# Changes to a minibinder against archaeal pantetheine-phosphate adenylyltransferase

Target, pantetheine-phosphate adenylyltransferase: MRKVVALGGTFDLFHRGHRLLLSFAASLGEKLIVGVTSDRFASGKNHSVEPFETRLNNVLSFLQERHVEFELFKLDDFAGPSVSLEEGTLLATSETLGNSILINNMRRGKGLHPLEILLAPLLEAEDSYPISSSRIRKGEIDEKGCLKKERKLKSISDNIS

Starting minibinder: LKGVKPGDAFRIYFKGKALIIPPEEFVKLSEEEFIKKVRKWVRELGGSMPLEYYRAIYRALRIEVENIIYDVDIKYPKQYSDKEARRRLLESIN

Predicted structure:
Amino acid sequence: MRKVVALGGTFDLFHRGHRLLLSFAASLGEKLIVGVTSDRFASGKNHSVEPFETRLNNVLSFLQERHVEFELFKLDDFAGPSVSLEEGTLLATSETLGNSILINNMRRGKGLHPLEILLAPLLEAEDSYPISSSRIRKGEIDEKGCLKKERKLKSISDNIS
Amino acid sequence: LKGVKPGDAFRIYFKGKALIIPPEEFVKLSEEEFIKKVRKWVRELGGSMPLEYYRAIYRALRIEVENIIYDVDIKYPKQYSDKEARRRLLESIN
Repeated sequence: MRKVVALGGTFDLFHRGHRLLLSFAASLGEKLIVGVTSDRFASGKNHSVEPFETRLNNVLSFLQERHVEFELFKLDDFAGPSVSLEEGTLLATSETLGNSILINNMRRGKGLHPLEILLAPLLEAEDSYPISSSRIRKGEIDEKGCLKKERKLKSISDNIS
Repeated sequence: LKGVKPGDAFRIYFKGKALIIPPEEFVKLSEEEFIKKVRKWVRELGGSMPLEYYRAIYRALRIEVENIIYDVDIKYPKQYSDKEARRRLLESIN
């Protein structure tokens, strides 16, 4: 059991992949440090995101149900509190591994030990592709990773043909 | 390679084992050669990772090379090596 596990993200369109990642983090660490991107920092993406308060509250509500010690932080950049932690573990996905590397580079510049980096997989949707907010936004899947009704009917028709 | 020190290595952990890649060897590998090398090693341990994970590791290590950092560890959690264990964890969060 690790003492501190840290992760960051936008947590837009809160979905089952986010819930699995947070539950996995809670299973690894006695305390979680979770960064949620500000609207300003998130606005660098090619799409709009839900307001920060919505994204933060979804994470908060989920973690409160898990009986894990946690702190939530607003991120205006990728660095967050992990740059100054004495000890800890960075939990990353393929989408956030680069940020974890940059955090450890900043730590080295401050004379701190690099944090352990764990690389967790993304959760797959019904069609075996990763669950992502982009896919939900496009209407391909819902927040549980289930194919939309129209897509299910079309897929069944193709298989029968 | 400028700045490499004794003991520097890129270490990829899977199922508690480490693949150790010297920085001088790493820089000679293309992305495709790196993916092939790491995937072969992961398969020898009886596992797999999605293709995007091998790419993410490669690109992260390229960033470190650009910053003259050659003592790097990246770990794949054991708990994700079993598809059934992942499924059971997912069901517990419903």

All structures and outcomes here were computed predictions, not laboratory measurements.

## E64I

E64I, in binder helix 3, was predicted to weaken binding greatly. The glutamate had rested against target I101 and hydrogen-bonded to target N105. Isoleucine kept the first contact but could not form the bond, and binder Y53, I57 and A60 also lost contacts. New nonpolar contacts nearby apparently did not compensate.

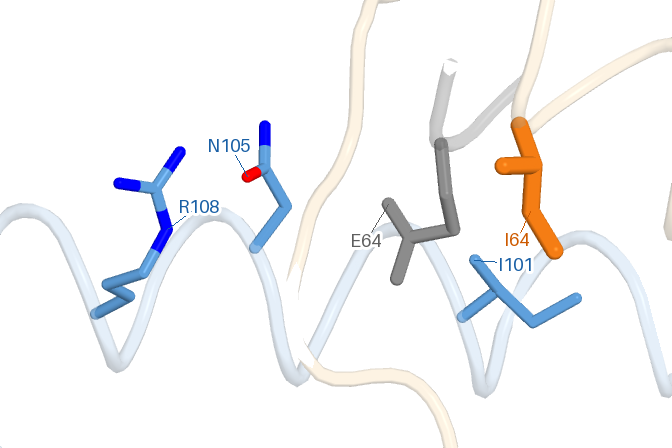
E64I near target I101, N105 and R108, with the old side chain gray, the new one orange and target residues blue. Here and below, any dashes link polar atoms that lie close in one sampled model; the description keeps to bonds found in a majority of the models.

## I93E

The modelled interface deteriorated sharply with I93E, in binder helix 4. Isoleucine had lain against L20 on a target helix, a nonpolar partner that probably suited a carboxylate poorly. The candidate could not be placed reliably, so its new contacts were unknown.

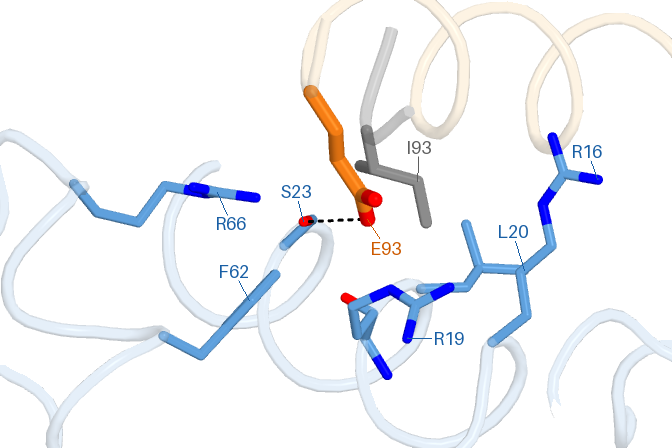
I93E with target R16, R19, L20 and S23.

## L89A

L89A, also in helix 4, was predicted to be deleterious. Leucine had reached target L20 and F24, whereas alanine made no consistent contact. Trimming the side chain to a methyl group likely left this hydrophobic patch less well covered.

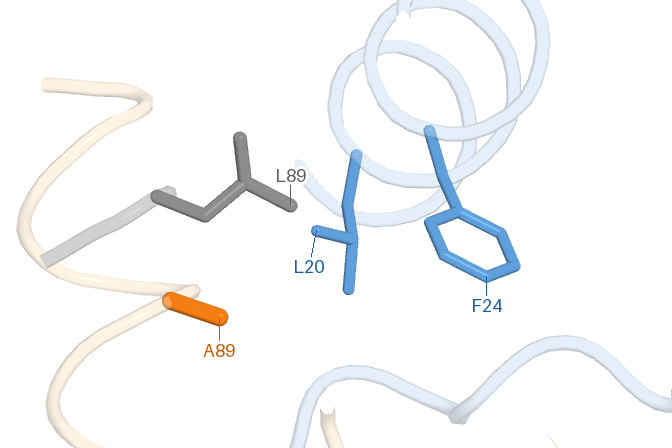
L89A with target L20 and F24.

## E64R/D73N

The pair E64R/D73N was predicted to be very damaging. Binder R64 still touched target I101 but exchanged the hydrogen bond with N105 for one with the target backbone at G98. Position 73, in binder strand 3, only grazed target I117 before and after. Arginine therefore seemed the likelier cause, although neither change was tested alone.

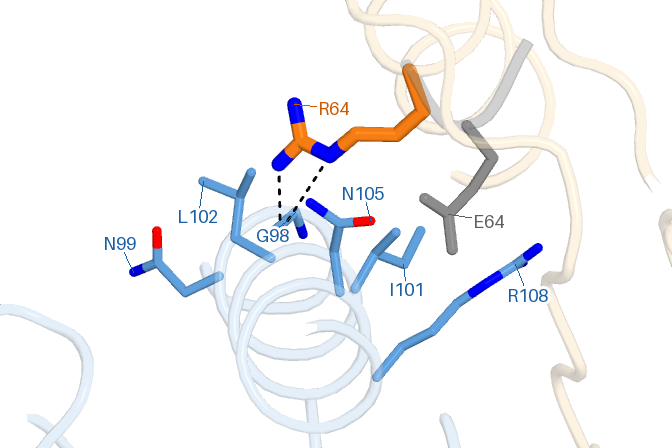
E64R with target G98, I101, N105 and R108.

## A60D/E64D

Placing two aspartates in helix 3, A60D/E64D, was predicted to weaken binding severely. Binder A60 had nestled against target L97 and I101, and E64 had reached I101 and N105. Neither aspartate held a steady contact, and the binder shifted on the target. Charge beside a hydrophobic surface, shorter reach at position 64, or both could have been responsible.

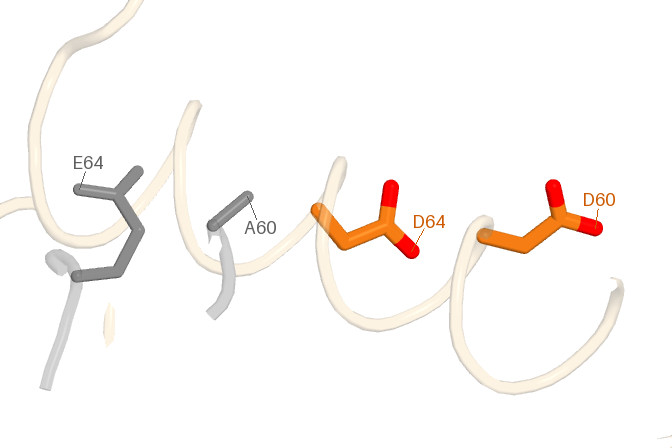
A60D/E64D, with the old binder laid onto the new pose.

## K75H

K75H, in binder strand 3, was predicted to strengthen binding, and this candidate became the incumbent. Histidine preserved the backbone hydrogen bonds with target I117 and L119 and the contact with L118, while lysine's salt bridge to target E116 disappeared. Elsewhere, binder E52 gained contact with target P130. The salt bridge thus appeared dispensable while the strands stayed paired, though the contacts did not clearly explain the gain.

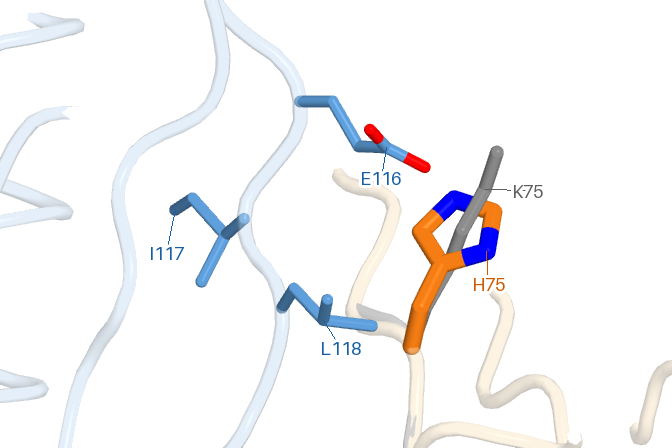
K75H with target E116, I117 and L118.

## A60E

With A60E, the modelled interface deteriorated greatly relative to the new incumbent, and no dependable binding arrangement emerged. Alanine had fitted against target L97 and I101, where glutamate was probably both too long and too polar.

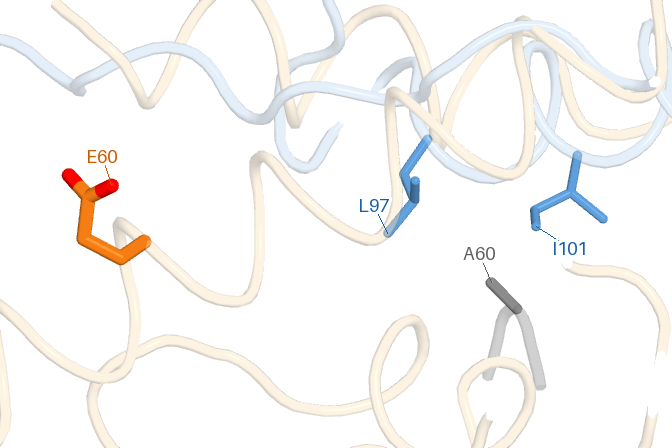
A60E laid onto the earlier design's pose, with target L97 and I101.

## I93E in the K75H background

On this incumbent, I93E was again predicted to be strongly deleterious. This time the glutamate could be located: it formed a salt bridge with target R19 but gave up isoleucine's contact with target L20. An ion pair must compete with solvation, and this one apparently could not replace the hydrophobic packing.

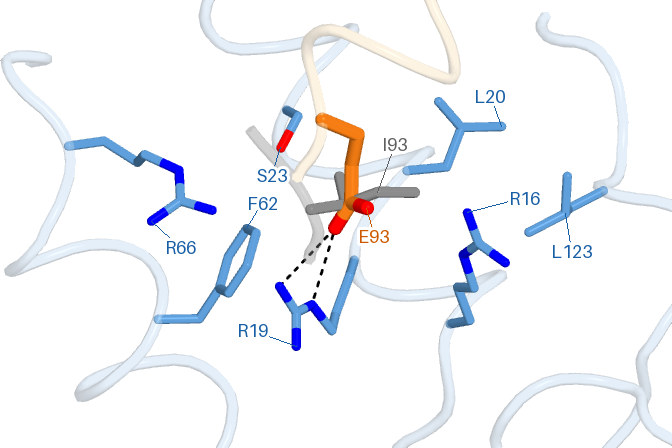
I93E with target R16, R19, L20 and R66.

## I93Q

I93Q was predicted to weaken binding markedly. Glutamine carried no charge and still touched target L20, so charge alone could not account for the results at this position. Taken together, the variants suggested that the site favored a nonpolar side chain.

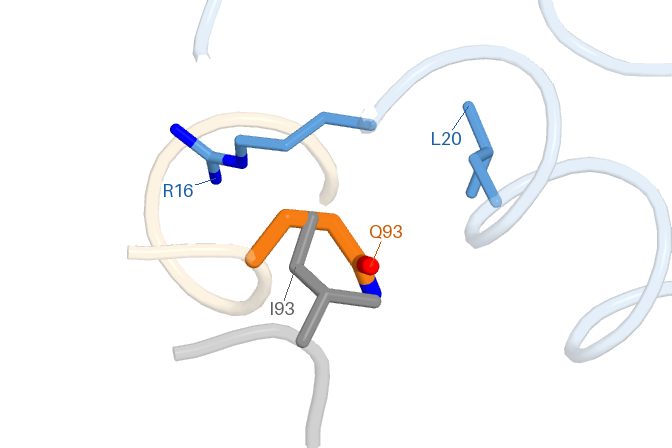
I93Q with target R16 and L20, the old binder laid onto the new pose.

## A56K

A56K, in helix 3, was predicted to be highly damaging. Alanine had sat against S94 in a target loop, one helical turn from binder A60. The candidate's placement was uncertain, but a long, charged lysine plausibly lacked room on this face of the helix.

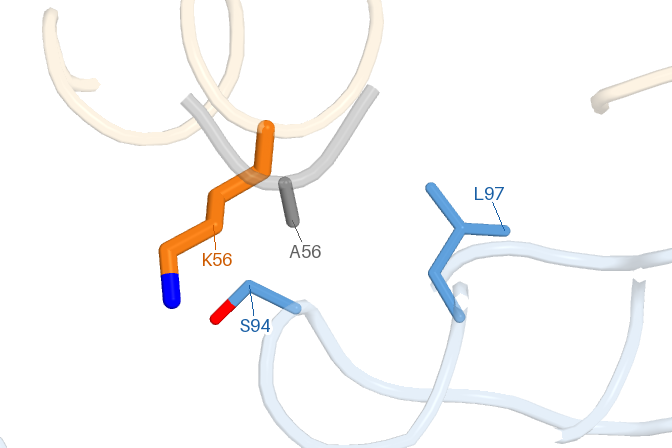
A56K with target S94 and L97.

## P50I/A60V

The modelled interface deteriorated substantially under P50I/A60V, leaving no trustworthy pose. Binder P50, in a loop, had touched target L122, while A60 had met target L97 and I101. Losing proline may have loosened the loop, or branched valine may have crowded the helix contact; the pair could not separate these explanations.

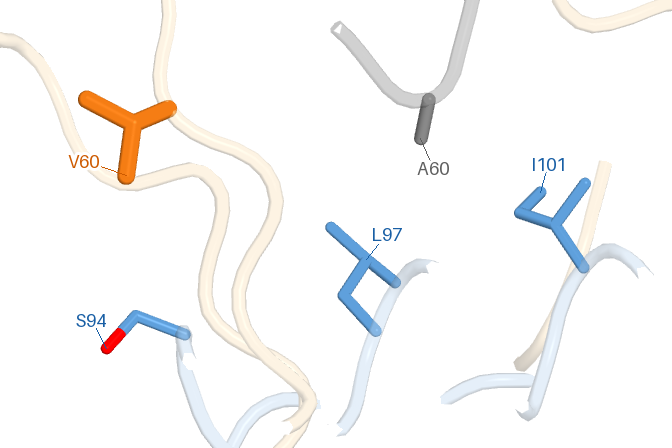
A60V laid onto the earlier design's pose, with target S94, L97 and I101.

## P77Y

P77Y, in the loop after binder strand 3, was predicted to be severely deleterious. The compact proline ring had tucked against target F24, L118 and L119. Tyrosine gave no reliable arrangement, perhaps because it added bulk while removing proline's restraint on the backbone.

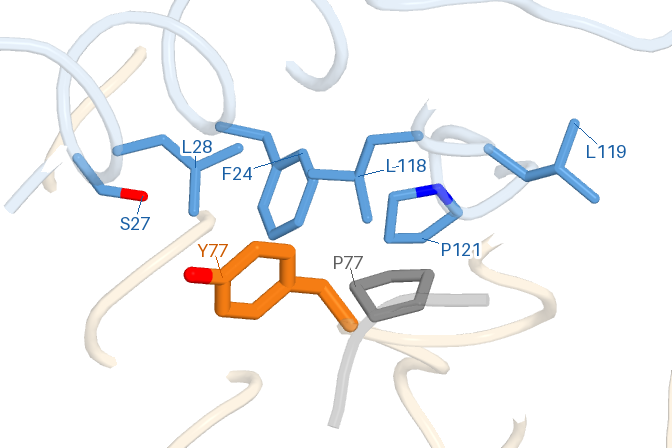
P77Y laid onto the earlier design's pose, with target F24, L118, L119 and P121.

## E52Y

E52Y, in helix 3, was predicted to weaken binding considerably. Tyrosine retained the contact with target P130 and added a hydrogen bond to the target backbone at L122. However, neighboring binder Y53 lost target T93 and S94 while gaining P121. That rearrangement may have been costly, but the contacts left the size of the loss unexplained.

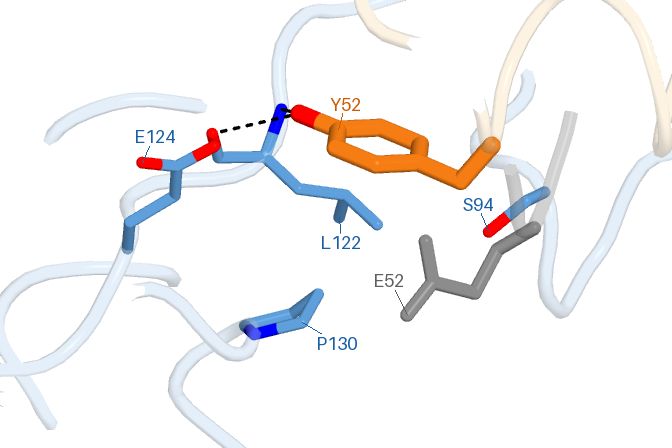
E52Y with target S94, L122, E124 and P130.

## Y53H

Y53H was predicted to be neutral, so the incumbent stayed. Histidine remained against target L119 and A120 and reached P121, but lost tyrosine's contacts with T93, S94 and L122 and its hydrogen bond to the A120 backbone. The large phenolic side chain seemed inessential at this helix 3 position.

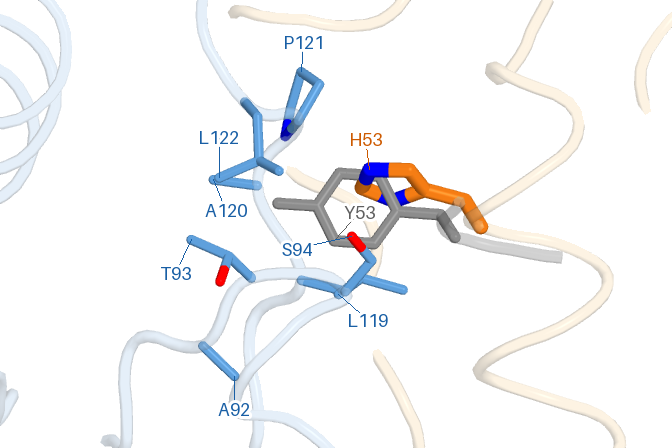
Y53H with target T93, S94, L119, A120 and P121.

## I69V

The modelled interface improved with I69V, which was carried forward alongside K75H. Isoleucine, in a binder loop, had leaned on target N105 and R108, whereas the shorter valine only brushed them. Farther away, binder Y80 gained contacts with target L119 and A120, including a hydrogen bond to the L119 backbone, while binder L89 lost target L20. Less bulk may have let the binder settle differently.

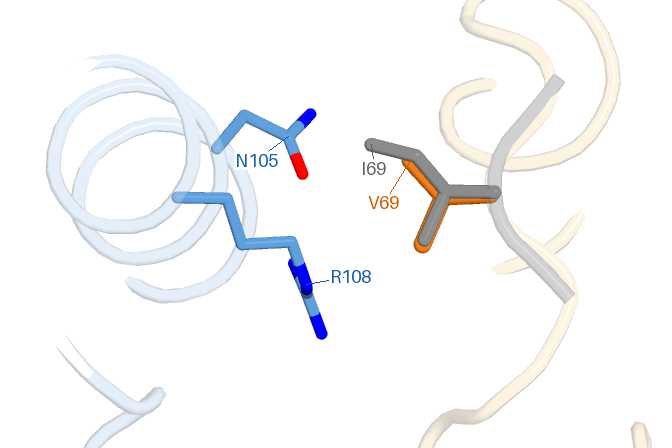
I69V with target N105 and R108.

## P77L

P77L was predicted to be very damaging. In this incumbent, proline touched target L118; leucine kept that contact, reached target F24 and formed a backbone hydrogen bond with L119. Yet binder D71 and Y80 lost their hydrogen bonds to target R108 and L119, respectively. As with P77Y, the result suggested that proline's shape mattered beyond its immediate contacts.

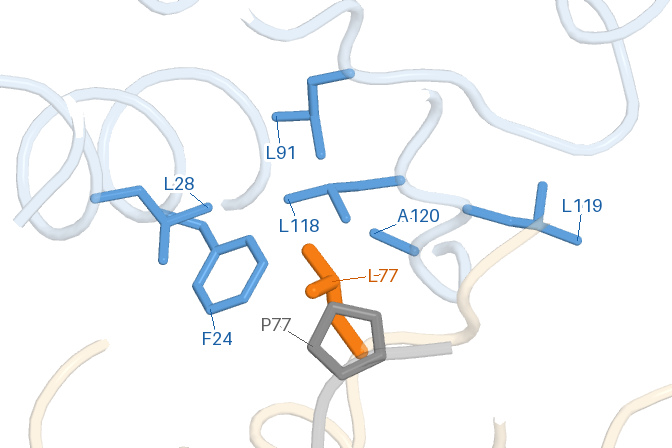
P77L with target F24, L118, L119 and A120.

## I74V

I74V, in strand 3, was predicted to weaken binding. Valine touched the same target residues, L97 and L119, but probably filled the space between them less fully. A salt bridge from binder E64 to target R108 also disappeared. The same trimming thus had opposite effects here, among leucines, and at position 69, beside polar residues.

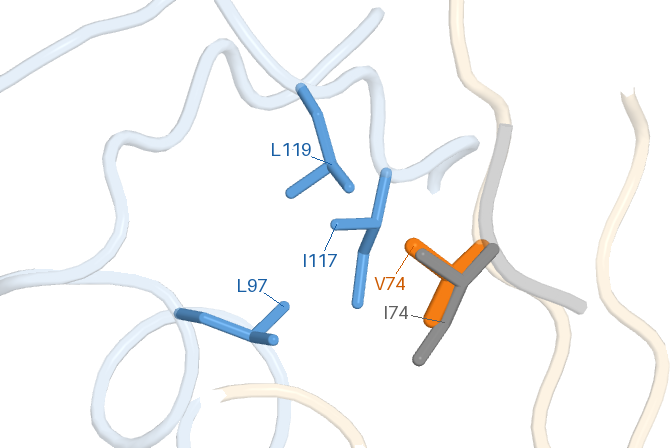
I74V with target L97, I117 and L119.

## Y53Q/Y76L

Y53Q/Y76L was predicted to be beneficial, and the candidate replaced the incumbent. Binder Q53 kept tyrosine's contacts with target L119 and L122 and its hydrogen bond to the A120 backbone, while releasing T93 and S94. In strand 3, binder L76 met target L119, as tyrosine had. Binder P50, V69 and V72 gained contacts with target E124, N105 and I101, respectively, although some others were lost. Smaller side chains may have eased the fit, but neither change could be credited alone.

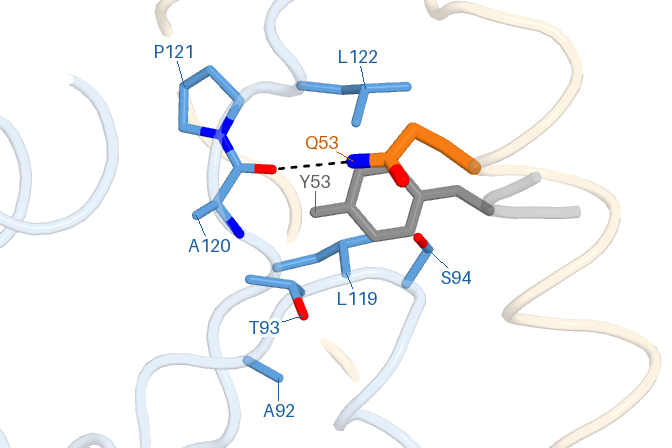
Y53Q with target T93, S94, L119, A120 and L122.

## Y53Q/I69V/K75H/Y76L

The best design overall combined Y53Q/I69V/K75H/Y76L. Its interface was modelled with confidence, and it was predicted to bind far better than the starting minibinder.

Final sequence: LKGVKPGDAFRIYFKGKALIIPPEEFVKLSEEEFIKKVRKWVRELGGSMPLEQYRAIYRALRIEVENIVYDVDIHLPKQYSDKEARRRLLESIN

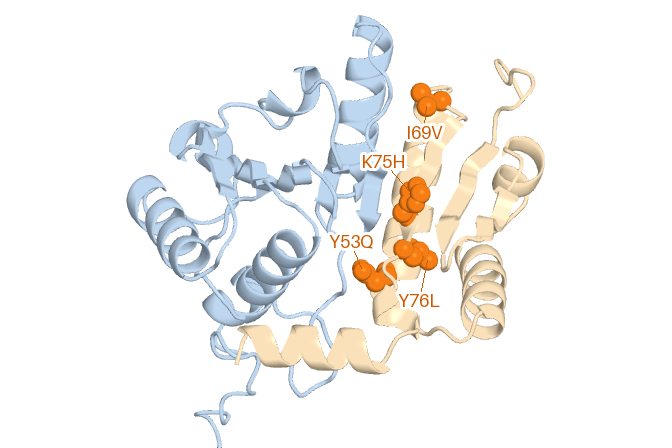
The final complex, with the target pale blue, the binder pale orange and the side chains of Y53Q/I69V/K75H/Y76L as orange spheres.

## What the target wanted from a binder

The predictions favored a binder strand paired through position 75 with the backbone of target I117 and L119, flanked by hydrophobic packing. On one side, binder I74 and the small A60 met target L97, with A56 close against S94. On the other, binder L89 and I93 covered the target patch around L20 and F24, with proline preferred at 77.

Among polar contacts, the predictions favored glutamate at binder 64, hydrogen-bonded to target N105. They also preferred histidine to lysine at 75, valine to isoleucine at 69, and glutamine at 53 together with leucine at 76.

The changes to avoid were bulk or charge at binder 56 and 60, shorter side chains at 74 and 89, polar ones at 93, tyrosine at 52, and large replacements for P77. An added hydrogen bond or salt bridge did not by itself signal stronger predicted binding.